Student: The target is acyl carrier protein from Phyllobacteriaceae: MNAIDNARRIVAEATHTPLDQLPEEAGVDTLESWDSIAHVNIILAVEEASQTQLTPEAIVSIVSVRTIAEILDGKTGSND

The starting nanobody, numbered sequentially, is: QVQLQESGGGLVQAGGSLRLSCAASGSGYVILDTGWYRQAPGKEREQVAGILFSGRTNYADSVKGRFTISRDNDTVYLQMNSLKPEDTAVYYCAAVAWNYRLREGATRYWGQGTQVTVSS

Predicted complex (target, then binder):
Amino acid sequence: MNAIDNARRIVAEATHTPLDQLPEEAGVDTLESWDSIAHVNIILAVEEASQTQLTPEAIVSIVSVRTIAEILDGKTGSND
Amino acid sequence: QVQLQESGGGLVQAGGSLRLSCAASGSGYVILDTGWYRQAPGKEREQVAGILFSGRTNYADSVKGRFTISRDNDTVYLQMNSLKPEDTAVYYCAAVAWNYRLREGATRYWGQGTQVTVSS
């Protein structure tokens, strides 16, 4: 499963949004269902999928399906 | 812990204005949604205005056009114009905050409240 599809699934579950409504530009600005609770759940799901703890900088960068996918693509970002 | 400190309450005549402020403090937290609630004696606490982390605002029907919520970093304001006696209540600042160090779920925090009294 590629990083975009994985990011779309994370957002879909957290926002209760069907996958077909989640293009890569879907984000905080376009989804009213992406509220504060969904946002925290998205961050936690990204940490689970990447098997890492995100830095404060990475957390701030999570604003869309695309930015989540960029984090997942860079999941080799070792904690070393 | 997030701490919320309200100020700006007081006594004002009907038709007057007040501006409430709420300063949030704490480390290791992301402040997400913020808002103002009020509780009159014998009534349930109700939300008067909210500002989501996205920047979108919402208002109770009873205050639309008279109250304006705004946020500057960790300070939230409520501008109250054309005040009516029925606006008399204790006003509470609220914030949803997430502790990114503990990675637990987000929690709603409350200030201690500030009294607003509108005389006729």
């Amino acid at each position: 499963m590629n990083a975009i599809d994985n990011a779309r699934r994370i957002v879909a579950e957290a926002t209760h949004t069907p996958l077909d409504q989640l293009p890569e530009e879907a984000g905080v600005d376009t989804l009213e269902s992406w509220d504060s609770i969904a946002h925290v759940n998205i961050i936690l799901a990204v940490e689970e999928a990447s098997q890492t703890q995100l830095t404060p900088e990475a957390i701030v960068s999570i604003v869309s399906v695309r930015t989540i996918a960029e984090i997942l693509d860079g999941k080799t970002g070792s904690n070393d | 812990q997030v701490q919320l400190q309200e100020s700006g309450g007081g006594l004002v005549q009907a038709g007057g204005s007040l501006r409430l402020s709420c300063a949030a403090s704490g480390s290791g937290y992301v402040i997400l949604d913020t808002g103002w609630y009020r509780q009159a004696p014998g009534k349930e606490r109700e939300q008067v205005a909210g500002i989501l982390f996205s920047g979108r605002t919402n208002y109770a029907d009873s205050v639309k056009g008279r109250f304006t919520i705004s946020r500057d970093n960790d300070t939230v304001y409520l501008q109250m114009n054309s005040l009516k006696p029925e606006d008399t209540a204790v006003y509470y600042c609220a914030a949803v905050a997430w502790n990114y160090r503990l990675r637990e779920g987000a929690t709603r925090y409350w200030g201690q409240g500030t009294q607003v009294t509108v005389s006729s």

All structures and binding effects here are computed, not measured.

What does the binder mutation D33G in CDR1 do?

Tutor: Predicted binding is weaker. D33 hydrogen-bonds to the target's S36. Glycine has no side chain to do so, and the mutant cannot be placed reliably on the target.

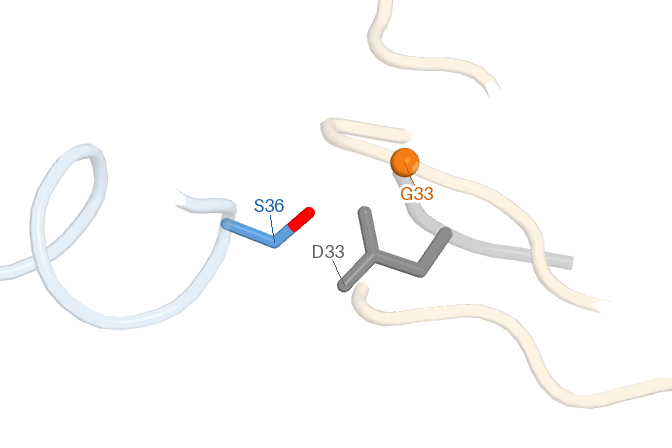
D33G beside target S36, with the old side chain gray, the new one orange and target residues blue. In every panel, a dashed line is a polar contact in that particular model; the text goes by what most predictions agree on, which may be fewer bonds.

Student: What about L32H, next door?

Tutor: It is a poorer predicted binder. L32 rests against target S36, and with the more polar histidine no dependable pose emerges. A hydrophobic side chain may suit this spot better.

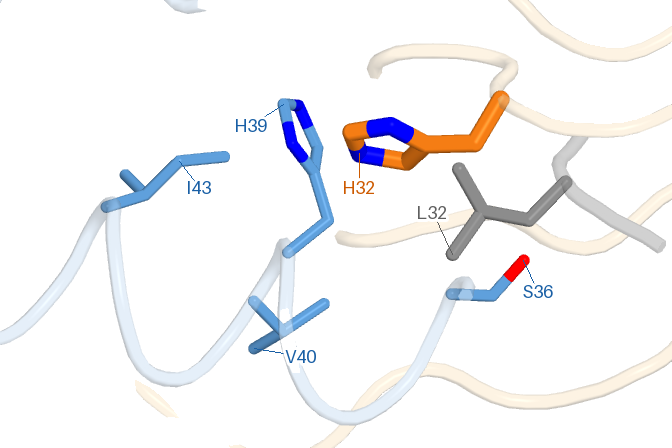
L32H with target S36, H39, V40 and I43.

Student: And F53R in CDR2?

Tutor: Predicted affinity decreases. The phenylalanine lies against target V28, S36 and H39, a patch that may suit a ring better than a flexible, charged chain. The mutant's pose is uncertain, so the start remains the reference.

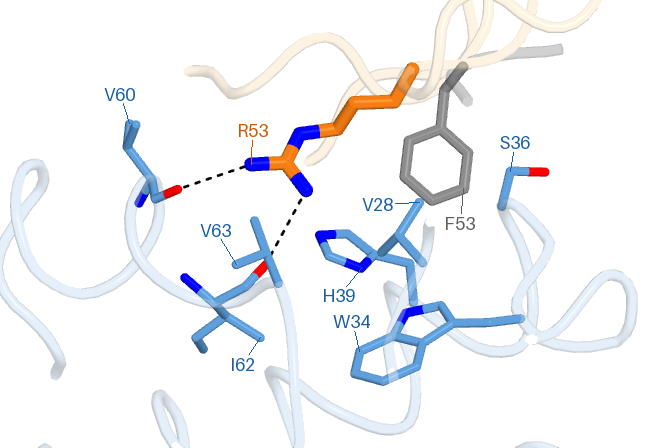
F53R with target residues including V28, S36 and H39.

Student: What happens with L52F, also in CDR2?

Tutor: Predicted binding is much stronger, and this becomes the reference. Leucine has no consistent contact, whereas the larger ring reaches target V28, W34, D35 and S36, probably filling unused space. Other contacts shift too: binder V30 meets target P56 and I59, and F53 trades target V28 for V60. Binder R56 leaves target E32, and D33 loses its hydrogen bond.

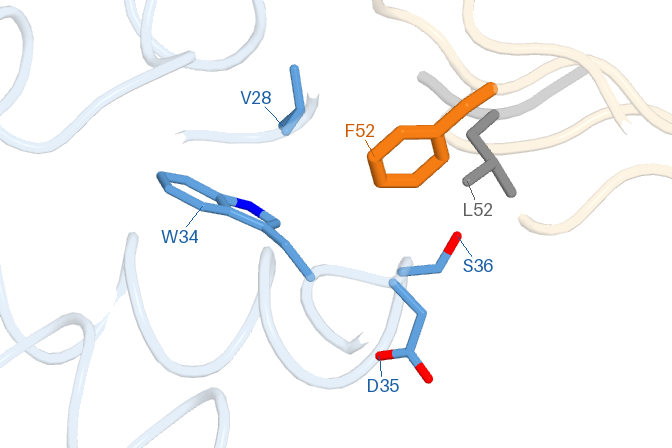
L52F with target V28, W34, D35 and S36, the old binder laid onto the new pose.

Student: How does Y100F in CDR3 fare?

Tutor: Predicted affinity is essentially unchanged. Either ring sits against target P56, so the hydroxyl seems dispensable. The reference keeps tyrosine.

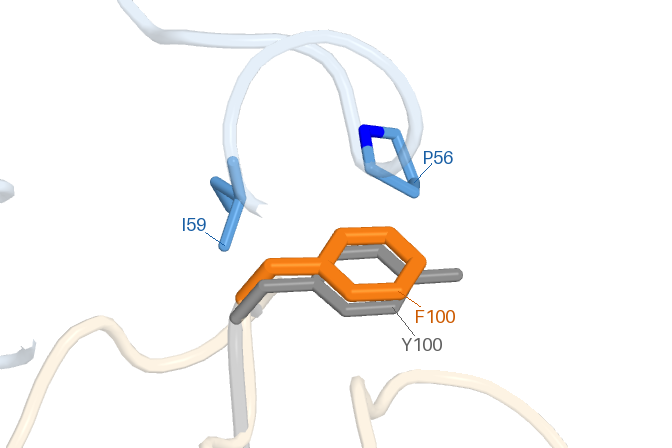
Y100F with target P56 and I59.

Student: And V30Q in CDR1?

Tutor: The predicted effect is strongly negative. Valine fits against the target's hydrophobic P56 and I59, while the longer, polar glutamine only grazes H39, I43 and I59. Binder F53 also loses target V60, and W98 loses I59, although D33 regains its bond to S36.

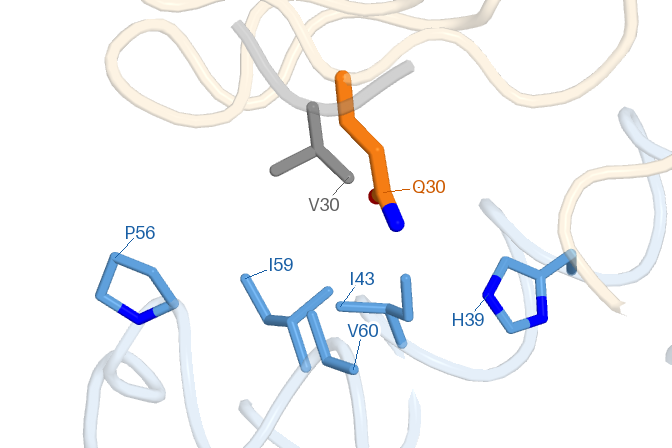
V30Q with target H39, I43, P56, I59 and V60.

Student: What does W98Y do in CDR3?

Tutor: This mutant is a better predicted binder and becomes the reference, together with F52. Tyrosine keeps tryptophan's contacts with target V40, I43 and I59 but gives up L44. Binder L32 gains target H39, while R103 loses a hydrogen bond to the backbone of target L54. Perhaps the smaller ring lets neighbouring loops settle, but the contacts do not clearly explain the gain.

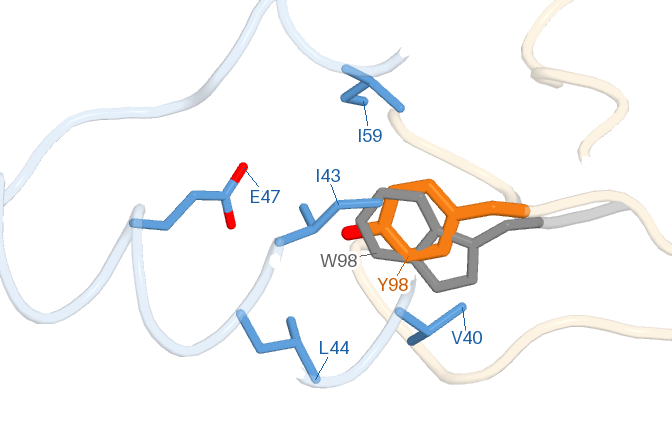
W98Y with target V40, I43, L44, E47 and I59.

Student: And Y100F on this new reference?

Tutor: The predicted effect is neutral, so Y100 stays. Phenylalanine retains target P56, and its backbone hydrogen-bonds to target Q53 without evident benefit.

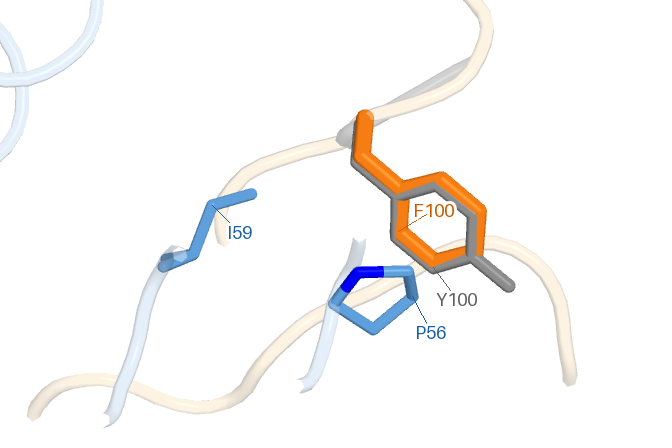
Y100F beside target P56 and I59.

Student: What about F52N+E104L, in CDR2 and CDR3?

Tutor: Predicted affinity decreases sharply. Asparagine keeps no lasting hold on the target's V28 and W34–S36 patch. Binder L32 loses target H39, F53 swaps V60 for V28 and W34, and R56 loses a hydrogen bond to the backbone of target L31. Position 104 only brushes target V40 either way. Losing the ring is the likelier cause, though neither mutation is isolated.

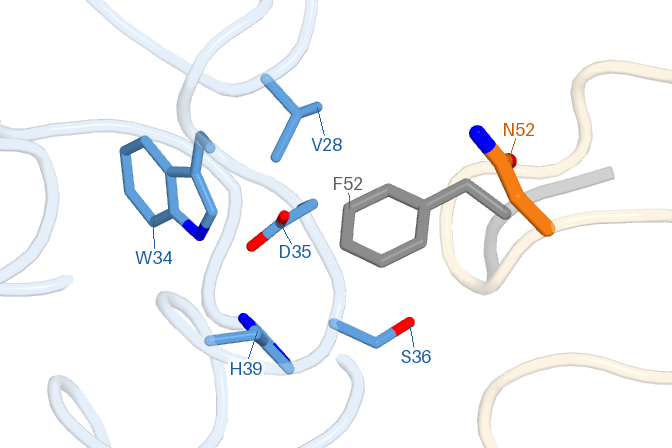
F52N, from F52N+E104L, with target V28, W34, D35, S36 and H39.

Student: How does V30I compare?

Tutor: It is a much poorer predicted binder. Isoleucine keeps target P56 but touches V60 instead of I59. Binder Y98 also loses I59, L32 loses H39, and R56 loses its bond to target L31. Together with glutamine, this suggests little room for anything larger than valine, even if hydrophobic.

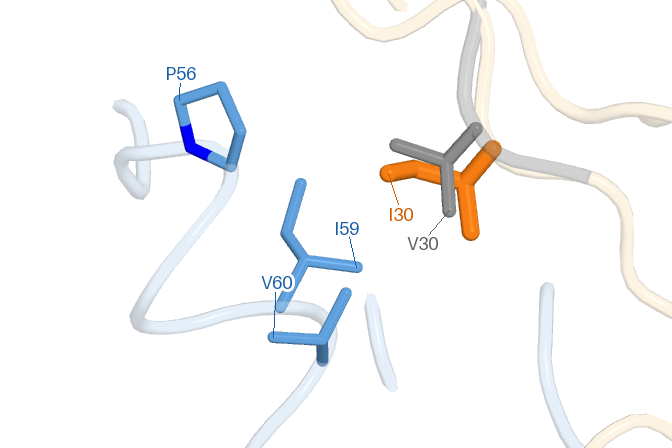
V30I with target P56, I59 and V60.

Student: And Y100I?

Tutor: Predicted binding stays about the same, and so does the reference. Isoleucine also covers target P56, and binder R103 recovers its bond to the backbone of target L54. Nonpolar contact seems sufficient here, with or without a ring.

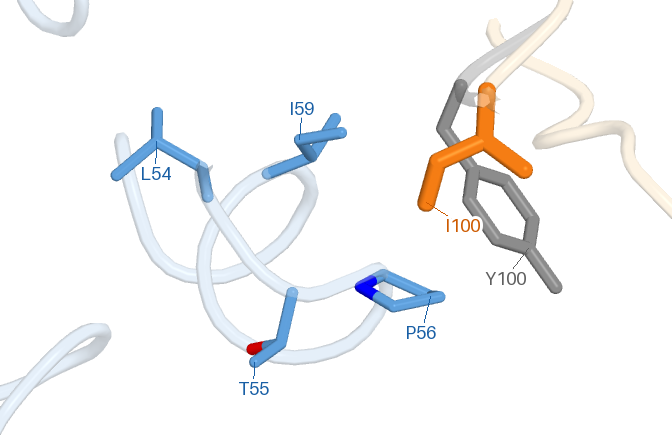
Y100I with target L54, T55, P56 and I59.

Student: What does F53D do?

Tutor: It is expected to reduce affinity greatly. In this reference, F53 contacts target H39, V60 and V63. Aspartate would put a charge against that largely nonpolar surface, which may be why the mutant finds no convincing pose.

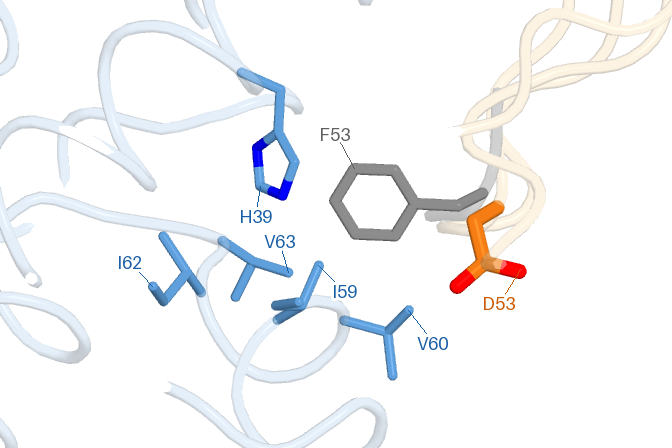
F53D laid onto the reference pose, with target H39, I59, V60, I62 and V63.

Student: And F52I?

Tutor: Predicted binding is weaker. Isoleucine just skims target V28, where phenylalanine also spans W34, D35 and S36. Binder F53 regains V28 and D33 bonds to S36, without making up the difference. Leucine also falls short here, so the ring's reach probably matters more than hydrophobicity alone.

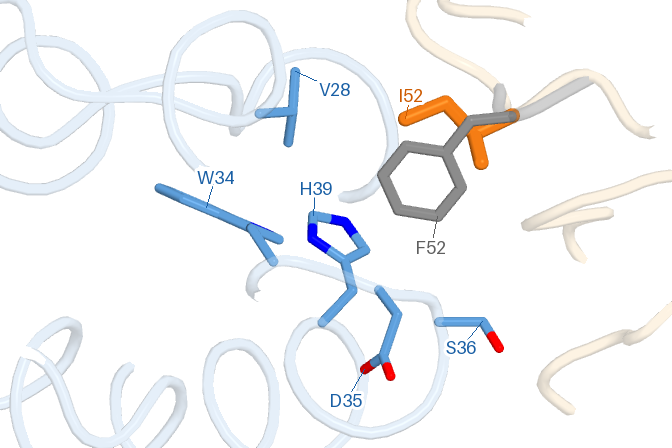
F52I with target V28, W34, D35, S36 and H39.

Student: What about V96L in CDR3?

Tutor: The predicted effect is large and negative. Valine sits against target S36, yet the longer leucine makes only glancing contact with S36 and V40. Binder L32 loses S36, F53 loses V60, and Y98 loses V40. The extra bulk may disturb the fit, despite new hydrogen bonds from D33 to target S36 and Y98 to target E47.

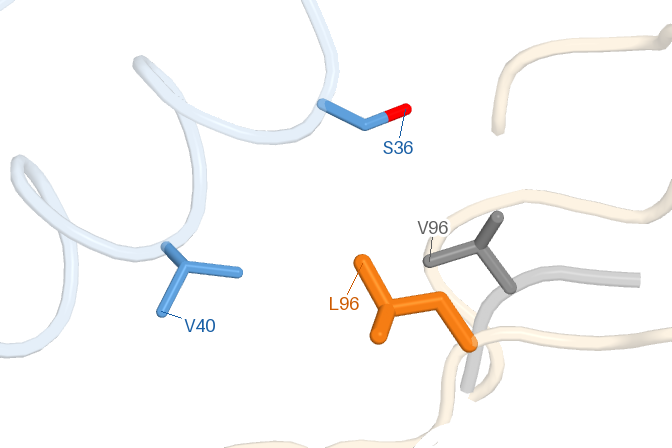
V96L with target S36 and V40.

Student: How does D33E+F53I fare?

Tutor: Predicted binding is far weaker. Glutamate hydrogen-bonds to target S36, which aspartate hardly reaches, but binder L32 and V96 both lose S36. Isoleucine keeps target V60 and loses V63 and H39, the latter now met by binder F52. The missing ring is a plausible cause, but the two effects cannot be separated.

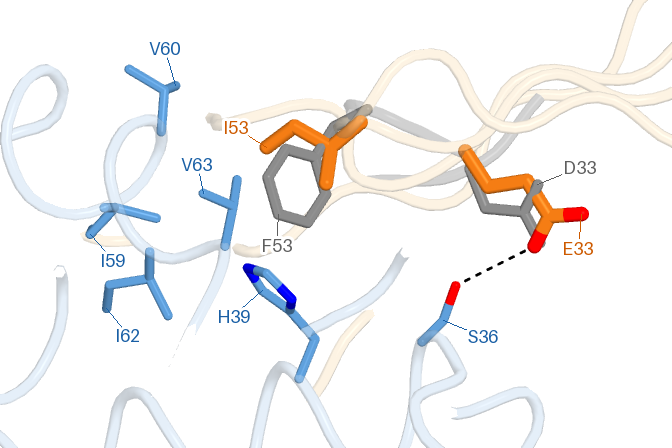
D33E+F53I with target residues including S36, H39, V60 and V63.

Student: And A106F in CDR3?

Tutor: Predicted affinity drops steeply. Alanine scarcely reaches target V40, while phenylalanine lies against V40, I43 and L44. However, binder F53 loses target V60 and V96 loses S36, even as D33 bonds to S36. The large ring may gain its contacts by pushing the rest of the binder out of position.

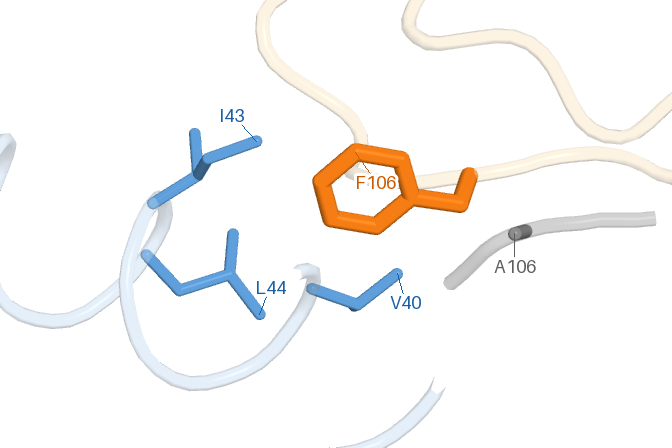
A106F with target V40, I43 and L44.

Student: What happens with D33E+A106P?

Tutor: The pair is expected to enhance affinity, and it becomes the reference. Proline nestles against target S36, I37 and V40, while E33, like aspartate, is only marginally in contact with S36. Binder V96 loses S36 and R103 loses target Q53. Compact, rigid proline may fill space that alanine leaves without phenylalanine's crowding, but neither mutation appears alone, so the credit belongs to the pair.

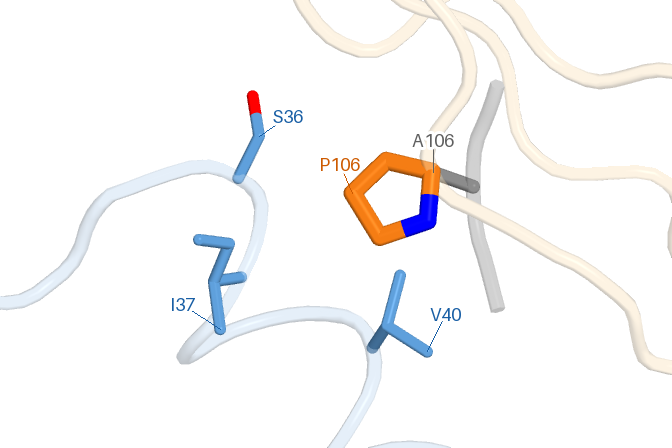
A106P, from D33E+A106P, with target S36, I37 and V40.

Student: Which design is best overall?

Tutor: D33E+L52F+W98Y+A106P, a far better predicted binder than the start, with a confidently modelled interface: QVQLQESGGGLVQAGGSLRLSCAASGSGYVILETGWYRQAPGKEREQVAGIFFSGRTNYADSVKGRFTISRDNDTVYLQMNSLKPEDTAVYYCAAVAYNYRLREGPTRYWGQGTQVTVSS

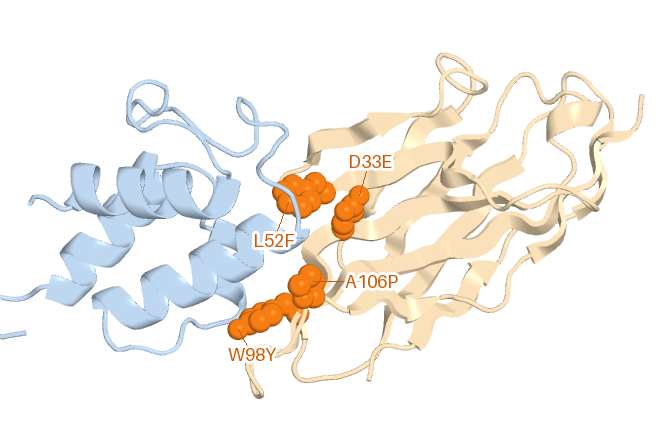
The whole final complex, target pale blue and binder pale orange, with side chains that differ from the start as orange spheres.

Student: What does this target want from a binder?

Tutor: The predictions favor closely fitted, mostly nonpolar side chains. Aromatic rings suit binder position 52, over target V28 and W34–S36, and position 53, over H39 and V60. Tyrosine is preferred to tryptophan at 98, against target V40, I43 and I59. Valine suits 30, against target P56 and I59, and leucine suits 32, against S36 and H39. Proline at 106, paired with E33, covers target S36, I37 and V40, while position 100 accepts tyrosine, phenylalanine or isoleucine.

The polar contacts include binder R56 bonding to the backbone of target V28, L31 and W34, and R103 forming a salt bridge with target E47, though neither arginine is tested by mutation.

The predictions argue against larger side chains at binder positions 30 and 96, phenylalanine at 106, charge at 53, histidine at 32 and loss of the ring at 52. Glycine at 33 is unfavorable in the starting design, yet a hydrogen bond from that position to target S36 appears in many poorer predicted binders, so it is not worth pursuing at the expense of the surrounding fit.